Q: The target is a cytochrome b5 heme-binding domain-containing protein from a eukaryote.

Target sequence: MSDKFQPKTAVQLDPPRDDPITIEELSKYDGEQSDKMYIAIKGTIFDVSHNIKAYGIGKGYHVLVGRDASRALGKSSLKPEDTDLAVSWDYSVLDERQLKVLDDWFTFFSNRYNIVGKVSNIPSTSSAAKN

Starting nanobody, numbered sequentially: QVQLQESGGGLVQAGGSLRLSCAASGRTLGDYSMGWFRKAPGKEREFVAAIDPLIGEIYYADSVKGRFAFSRDNAKNTVYLQMNSLKPEDTAVYYCVAMIFFSGDDDGDEYADYWGQGTQVTVSS

Structure prediction before any mutation:
Amino acid sequence: MSDKFQPKTAVQLDPPRDDPITIEELSKYDGEQSDKMYIAIKGTIFDVSHNIKAYGIGKGYHVLVGRDASRALGKSSLKPEDTDLAVSWDYSVLDERQLKVLDDWFTFFSNRYNIVGKVSNIPSTSSAAKN
Amino acid sequence: QVQLQESGGGLVQAGGSLRLSCAASGRTLGDYSMGWFRKAPGKEREFVAAIDPLIGEIYYADSVKGRFAFSRDNAKNTVYLQMNSLKPEDTAVYYCVAMIFFSGDDDGDEYADYWGQGTQVTVSS
């Protein structure tokens, strides 16, 4: 377990779950169609529902909710070309520096939010599939 | 590798002003939440100000709101802390920090992952 990006006060986390969830089903956990808000990073699905200040409706990071946000987080971009549901999962476009940024976000989330599933239908052409 | 270098500290009379600078390496300003923490003798490290890297929202500790202004210059890869109306209780070592995300109300409870060496600010009465 990495010491990086630890909250100052430890957060009690549930055991990780690996329930398969499709991209379509994930999109329903957006705080609008569901009371839950989920964000996936590199296919791992995190429950961010409790952090309304960051991810709630009308907040700047809400655009990431209901999708795998790997491209947006690695590129440090909330532009539509990096957050659109059709492309947001595809982090094959990231260079080495951007992959490091994405990994830092993954570590940050892992220390703060429950893992509730895995995205089951990532298209096979992504950089993740090539790794 | 995130590298942070502060400057601009010094001795100033109460009511005076100082401007701190922090030069950051690479794309740090675009990728990380940049900020300032301070450490006064006998006190815990205290959040001062930070900026969200993606939406550009700036957060301040209540103790400095209205007196301190955080800014950035992306062309120079530098963030600044303009400190006005300084008080003796602002005396501290000020640290430039970087963290992946600054999550709002729990400002003083976050662990900053990258720290500069610090610059001393001393406010005389």

All structures and effects described here come from computational prediction rather than measurement.

What does L54T do in the first trial?

A: It is predicted to destabilize the complex greatly. The binder's Leu54, in CDR2, rests against target Tyr61, Ser76 and Leu78, whereas the threonine variant has no reliable placement. A shorter, more polar side chain probably cannot fill that partly hydrophobic patch.

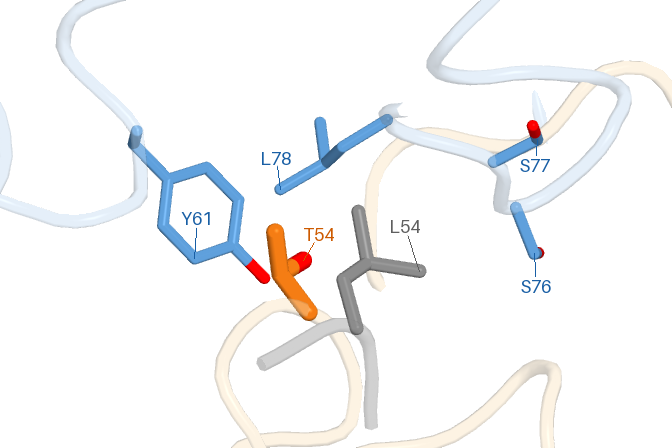
L54T overlaid on the earlier pose, with the old side chain gray, the new one orange, and target Tyr61, Ser76, Ser77 and Leu78 blue. Each close-up shows one of several predicted models, with close polar atoms joined by dashes; some don't hold up in repeat predictions, and the text doesn't count them.

Q: What about D52E with Y111K?

A: Predicted binding is much weaker. Binder Asp52 in CDR2 hydrogen-bonds to target Tyr61, while binder Tyr111 in CDR3 only grazes target Gln6 and Lys8. The variant's pose is uncertain. Glutamate may overshoot the hydrogen bond, or the new lysine may repel target Lys8.

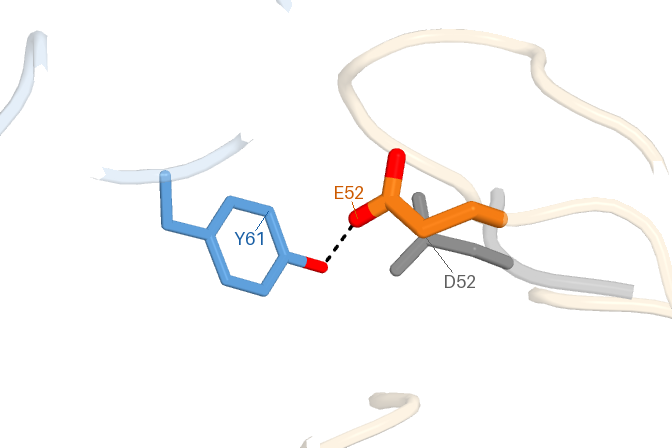
D52E beside target Tyr61.

Q: How do L54G and F101L fare?

A: They come out far behind in the prediction, without a dependable pose. Glycine removes the binder's Leu54 side chain altogether. In CDR3, Phe101 lies against target Ala54, Tyr61, Trp105 and Phe108, and leucine offers that aromatic cluster less surface. Either loss could be responsible.

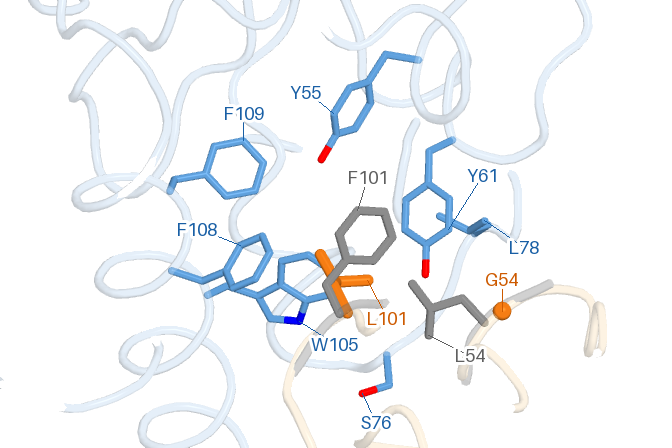
F101L and L54G overlaid on the earlier pose, near target Tyr61, Leu78, Trp105 and Phe108.

Q: And G30T with D52M?

A: This pair is predicted to impair binding severely, and no clear docking emerges. Binder Gly30 in CDR1 merely brushes target Ser76, though threonine could restrict the loop's shape. Methionine cannot reproduce the hydrogen bond from binder Asp52 to target Tyr61, which is a plausible cause.

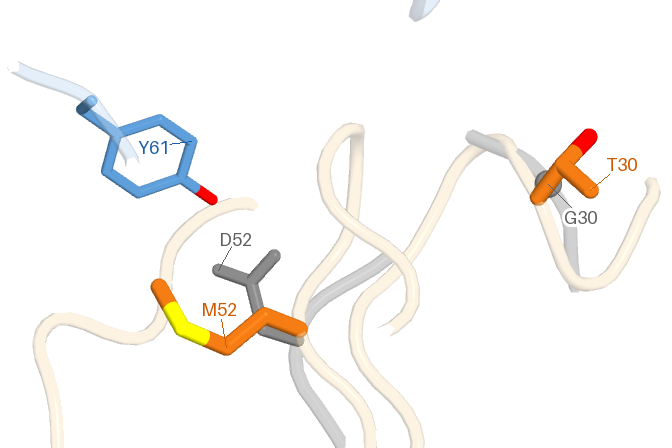
D52M and G30T, with target Tyr61.

Q: What happens with Y114W?

A: It is predicted to stabilize the complex and becomes the current lead. Binder Tyr114 in CDR3 makes only glancing contact with target Lys4, Phe5, Lys100 and Asp104. Tryptophan settles against Lys4 and Phe5, probably because its larger ring spans the gap. Binder Tyr111 also gains contact with target Lys8.

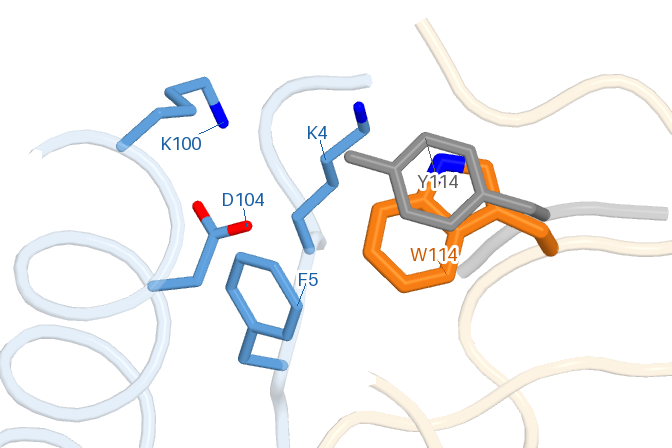
Y114W near target Lys4, Phe5, Lys100 and Asp104.

Q: What do D31T and F101L do to that design?

A: Predicted binding is sharply reduced. Binder Asp31 in CDR1 forms a salt bridge with target Arg97, hydrogen-bonds to Ser76 and touches Val101. Threonine lacks the charge, and leucine again replaces the ring at binder position 101. The variant cannot be placed reliably, and the two effects cannot be separated.

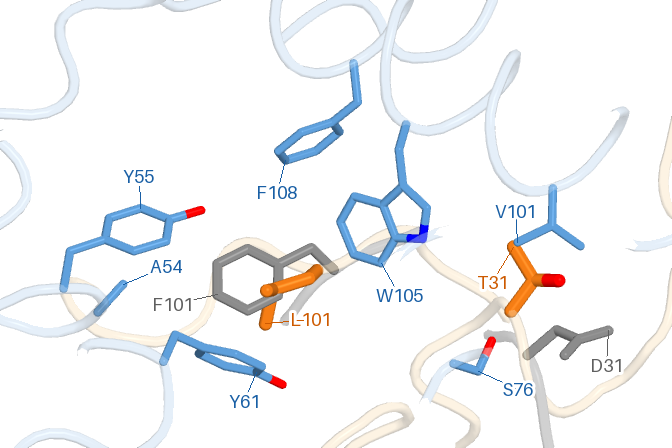
F101L and D31T, with target Tyr61, Ser76, Val101, Trp105 and Phe108.

Q: How about R27F with I100L?

A: Predicted binding is stronger, and both substitutions join the current lead. Binder Arg27 in CDR1 sits against target Arg97, pairing like charges, while phenylalanine makes no lasting contact. In CDR3, Leu100 keeps isoleucine's partners, target Phe5, Asp104, Trp105 and Phe108.

Binder Glu110 now reaches target Lys8, and binder Tyr111 moves from there to target Phe108 and Arg112, although binder Asp31 loses its hydrogen bond to target Ser76. Relieved repulsion, a better leucine fit or both could explain the gain.

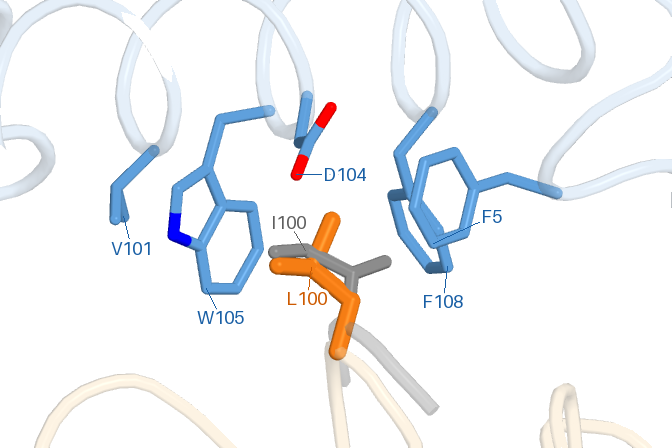
I100L among target Phe5, Val101, Asp104, Trp105 and Phe108.

Q: What is the effect of E110D?

A: It is predicted to impair binding. Binder Glu110 in CDR3 lies against target Lys8 and hydrogen-bonds to its backbone. Aspartate keeps the charge and the contact but loses the bond, presumably because it is one carbon shorter.

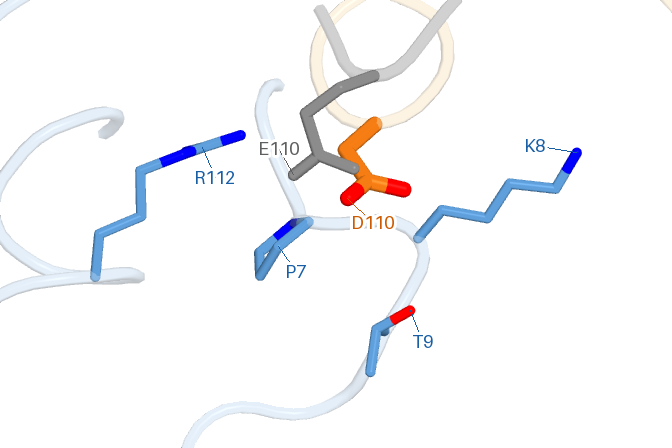
E110D beside target Pro7, Lys8, Thr9 and Arg112.

Q: Where do S103Y and W114Y leave the design?

A: Far behind the current lead in the prediction. Neither serine nor tyrosine at binder position 103, in CDR3, holds a steady contact here. Binder Tyr114 hydrogen-bonds to target Lys4 but gives up tryptophan's packing on Lys4 and Phe5. That loss probably contributes, consistent with the earlier Y114W trial.

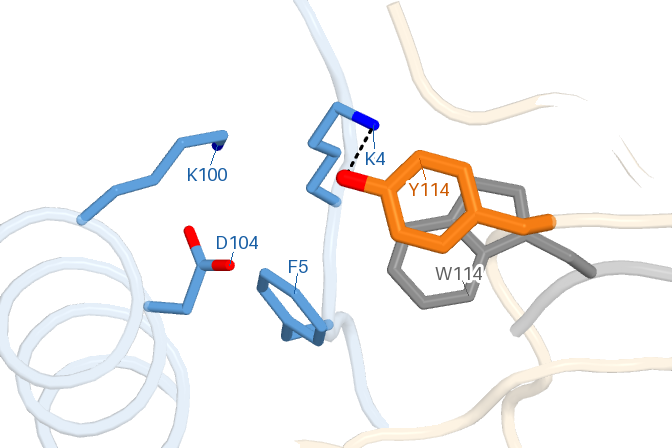
W114Y near target Lys4, Phe5, Lys100 and Asp104.

Q: What follows from D31N, Y32R and E110M?

A: Together they are predicted to destabilize the complex badly. The binder shifts position and loses the Asp31 salt bridge to target Arg97, the Tyr32 hydrogen bond from CDR1 to target Asp104, and the Glu110 bond to target Lys8. The replacements make faint contact at most. Removing acids and adding arginine probably suits this lysine- and arginine-rich surface poorly.

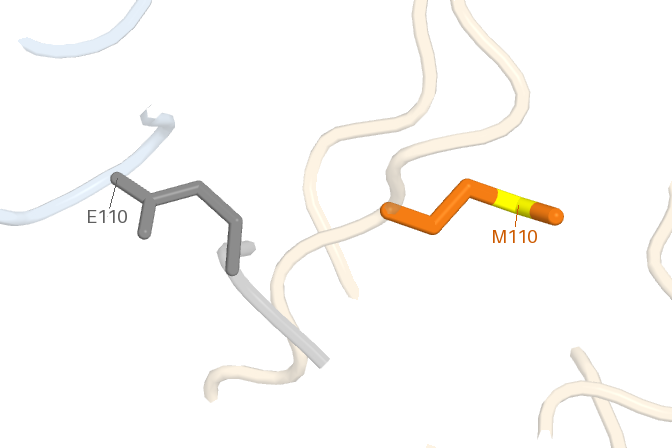
E110M with the old binder overlaid on the new pose, and no target residue close enough to draw.

Q: And I55S with S103Y?

A: Predicted binding is weaker. Binder Ile55 in CDR2 covers target Gly60 and Tyr61, whereas serine only skims Leu78. Binder Tyr103 now hydrogen-bonds to target Asn51 and touches Ala54, but that apparently does not make up for the lost hydrophobic cover.

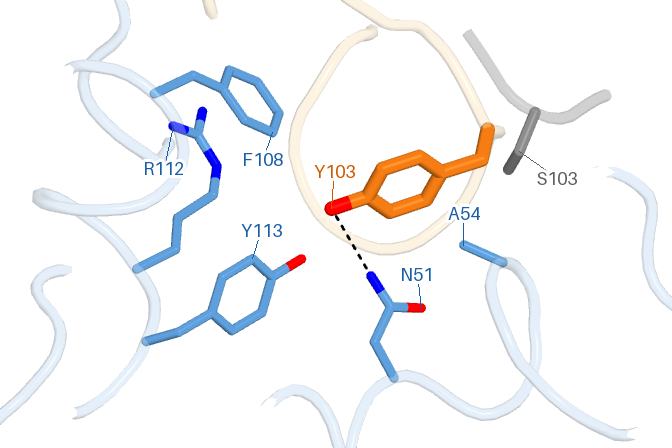
S103Y near target Asn51, Ala54, Phe108, Arg112 and Tyr113.

Q: What about P53A, F101S and S103Y together?

A: Predicted binding is improved, and all three enter the current lead. Binder Ala53 in CDR2, like proline, hardly touches target Ser76. Binder Ser101 stays against target Trp105 and Phe108 and hydrogen-bonds to Tyr61, while binder Tyr103 takes over the old phenylalanine's packing on target Ala54 and Tyr61.

Binder Asp31, Tyr32 and Leu54 also gain contacts, while Glu110 and Tyr111 lose some. The small serine may make room for the tyrosine ring, which would explain why earlier S103Y variants do not benefit, but no substitution is isolated.

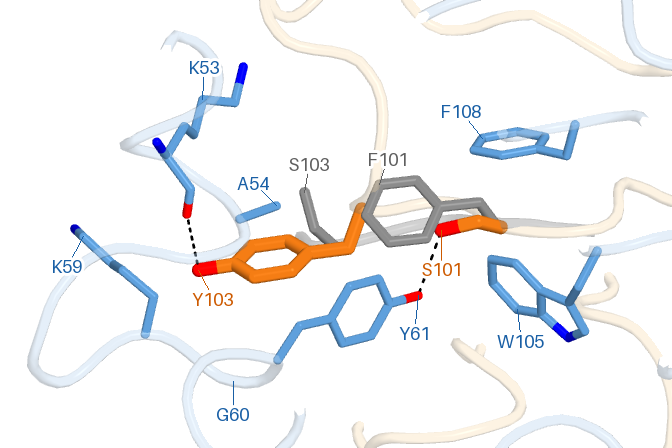
F101S and S103Y, with target Ala54, Tyr61, Trp105 and Phe108.

Q: How do L100A and D105N compare with that design?

A: They come out behind in the prediction. Binder Ala100 still touches target Phe5 and Phe108 but no longer reaches Asp104 or Trp105. In CDR3, neutral Asn105 forfeits the salt bridge that binder Asp105 now makes with target Arg112, and binder Asp109 loses its own with target Lys8. Both packing and charge pairing may matter.

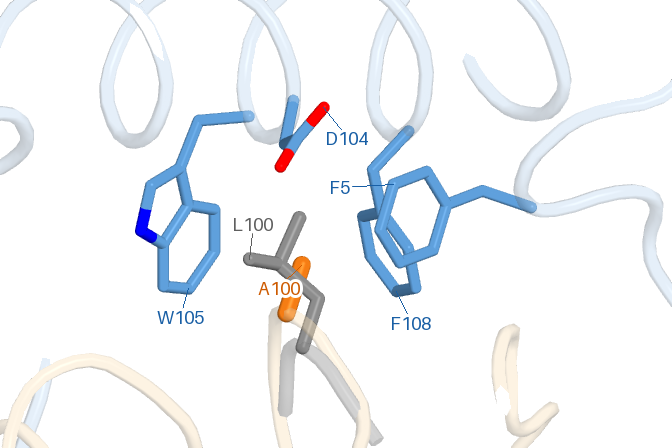
L100A among target Phe5, Asp104, Trp105 and Phe108.

Q: What do L54N and L100E do?

A: Predicted binding is far weaker, with no trustworthy pose. Both binder leucines touch target Trp105, with Leu54 also against target Tyr61 and Leu78, and Leu100 against Phe5 and Phe108. Polar replacements are probably costly to bury there, and glutamate would bring a like charge near target Asp104.

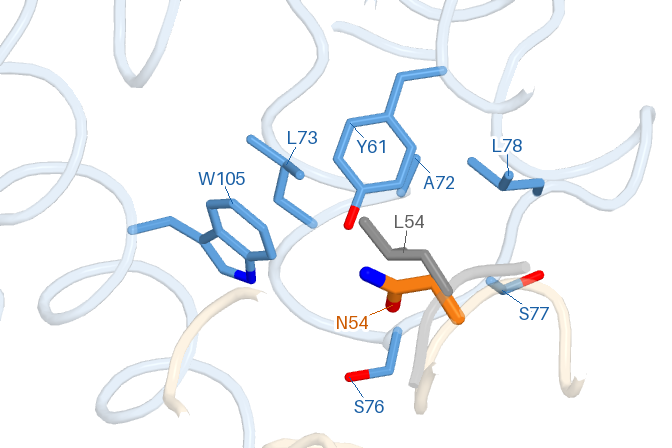
L54N overlaid on the earlier pose, near target Tyr61, Ser76, Leu78 and Trp105.

Q: And L100Y alone?

A: It is predicted to impair binding greatly. Binder Tyr100 keeps contact with target Phe5 and Asp104 but loses Trp105 and Phe108, and binder Asp109 switches its salt bridge from target Lys8 to Arg112. The ring seems too bulky to sit where leucine does, even among aromatic neighbours.

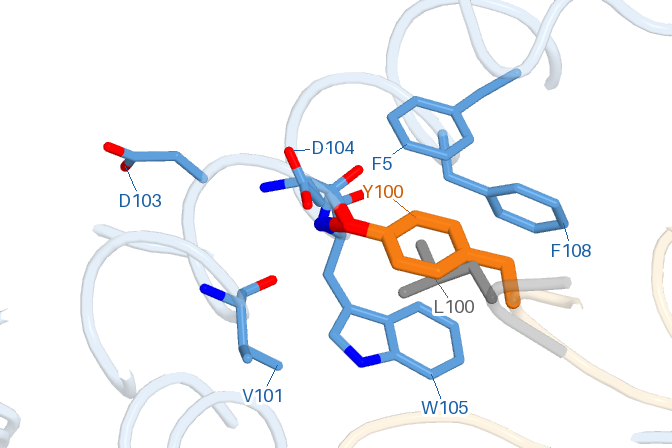
L100Y with target Phe5, Asp104, Trp105 and Phe108.

Q: How does D31F with D52F turn out?

A: It falls far behind in the prediction, and its docking is uncertain. Phenylalanine can supply neither binder Asp31's salt bridge to target Arg97 nor binder Asp52's hydrogen bond to target Tyr61. Extra hydrophobic bulk appears to be a poor exchange for these polar links.

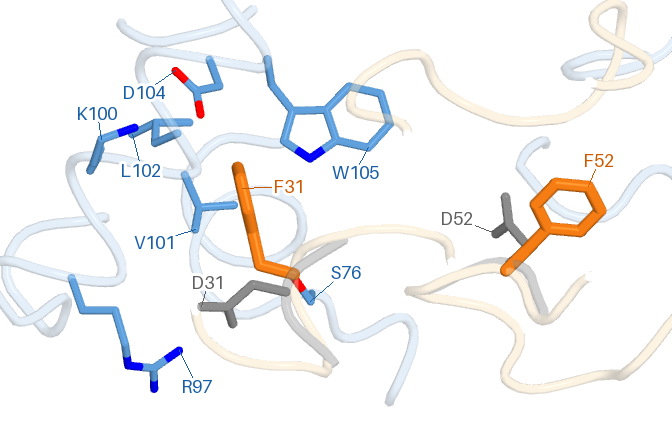
D31F and D52F overlaid on the earlier pose, near target Ser76, Arg97, Val101 and Trp105.

Q: What does D107N do?

A: Predicted binding is essentially unchanged, so the current lead stays. Binder Asp107 in CDR3 only brushes target Thr9 and Lys53, and asparagine brushes Thr9 alone, suggesting this peripheral charge matters little. Binder Asp109 loses its salt bridge to target Lys8 without evident cost.

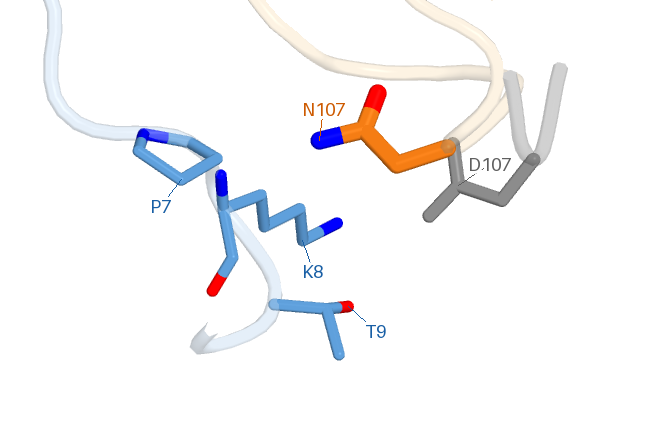
D107N beside target Pro7, Lys8 and Thr9.

Q: And D52S with L54Y?

A: They are predicted to destabilize the complex substantially. Binder Tyr54 keeps leucine's partners and adds a hydrogen bond to target Trp105, but binder Ser52 loses hold of target Tyr61. The pose shifts, and although the backbone of binder Phe102 now bonds to target Tyr61, binder Ile55 loses its packing and Ser101 its hydrogen bond there. The missing aspartate, the larger ring or both may disturb this arrangement.

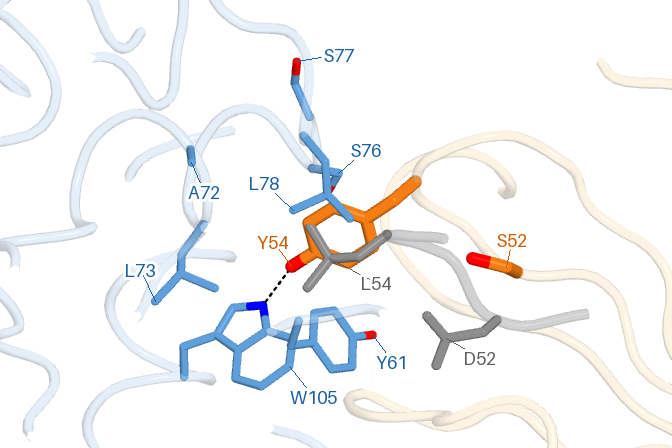
L54Y and D52S, with target Tyr61, Ser76, Leu78 and Trp105.

Q: Which design is best overall?

A: The one carrying R27F, P53A, I100L, F101S, S103Y and Y114W. Its predicted binding is far stronger than the starting design's, and its interface is modelled with confidence.

Final sequence: QVQLQESGGGLVQAGGSLRLSCAASGFTLGDYSMGWFRKAPGKEREFVAAIDALIGEIYYADSVKGRFAFSRDNAKNTVYLQMNSLKPEDTAVYYCVAMLSFYGDDDGDEYADWWGQGTQVTVSS

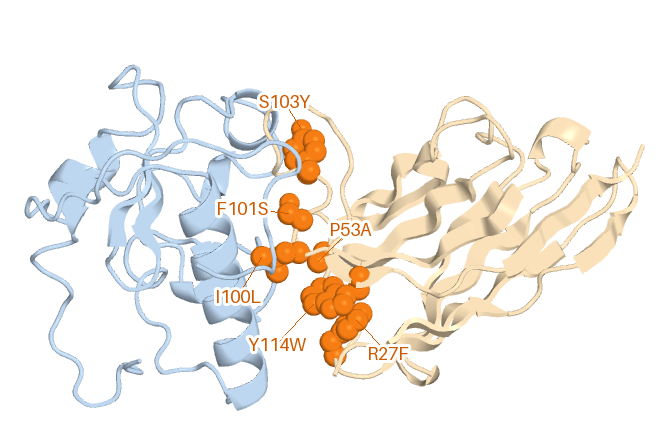
The whole final complex, with the target pale blue, the binder pale orange and the side chains that differ from the start as orange spheres.

Q: What does this target want from a binder?

A: The predictions favor well-fitted hydrophobic side chains on its aromatic patch: leucine at binder position 54 against target Tyr61, Leu78 and Trp105, isoleucine at 55 over Gly60 and Tyr61, leucine at 100 against Phe5, Trp105 and Phe108, and tryptophan at 114 on Phe5.

Target Tyr61 is central, hydrogen-bonding to binder Asp52 and Ser101 and supporting Tyr103, a ring favored only in the trial that also brings Ser101 and Ala53. Around this core, the predictions favor binder Asp31 facing target Arg97, binder Tyr32 bonding to target Asp104, and binder Asp105 facing target Arg112. At binder position 110, glutamate is preferred to aspartate.

They disfavor small or polar residues at binder positions 54, 55 and 100, a bulky ring at 100, replacing Asp31 or Asp52, and probably a positive charge beside target Arg97. Many of these preferences rest on combined substitutions, so the single ones, L54T, L100Y, E110D and Y114W, give the clearest guidance.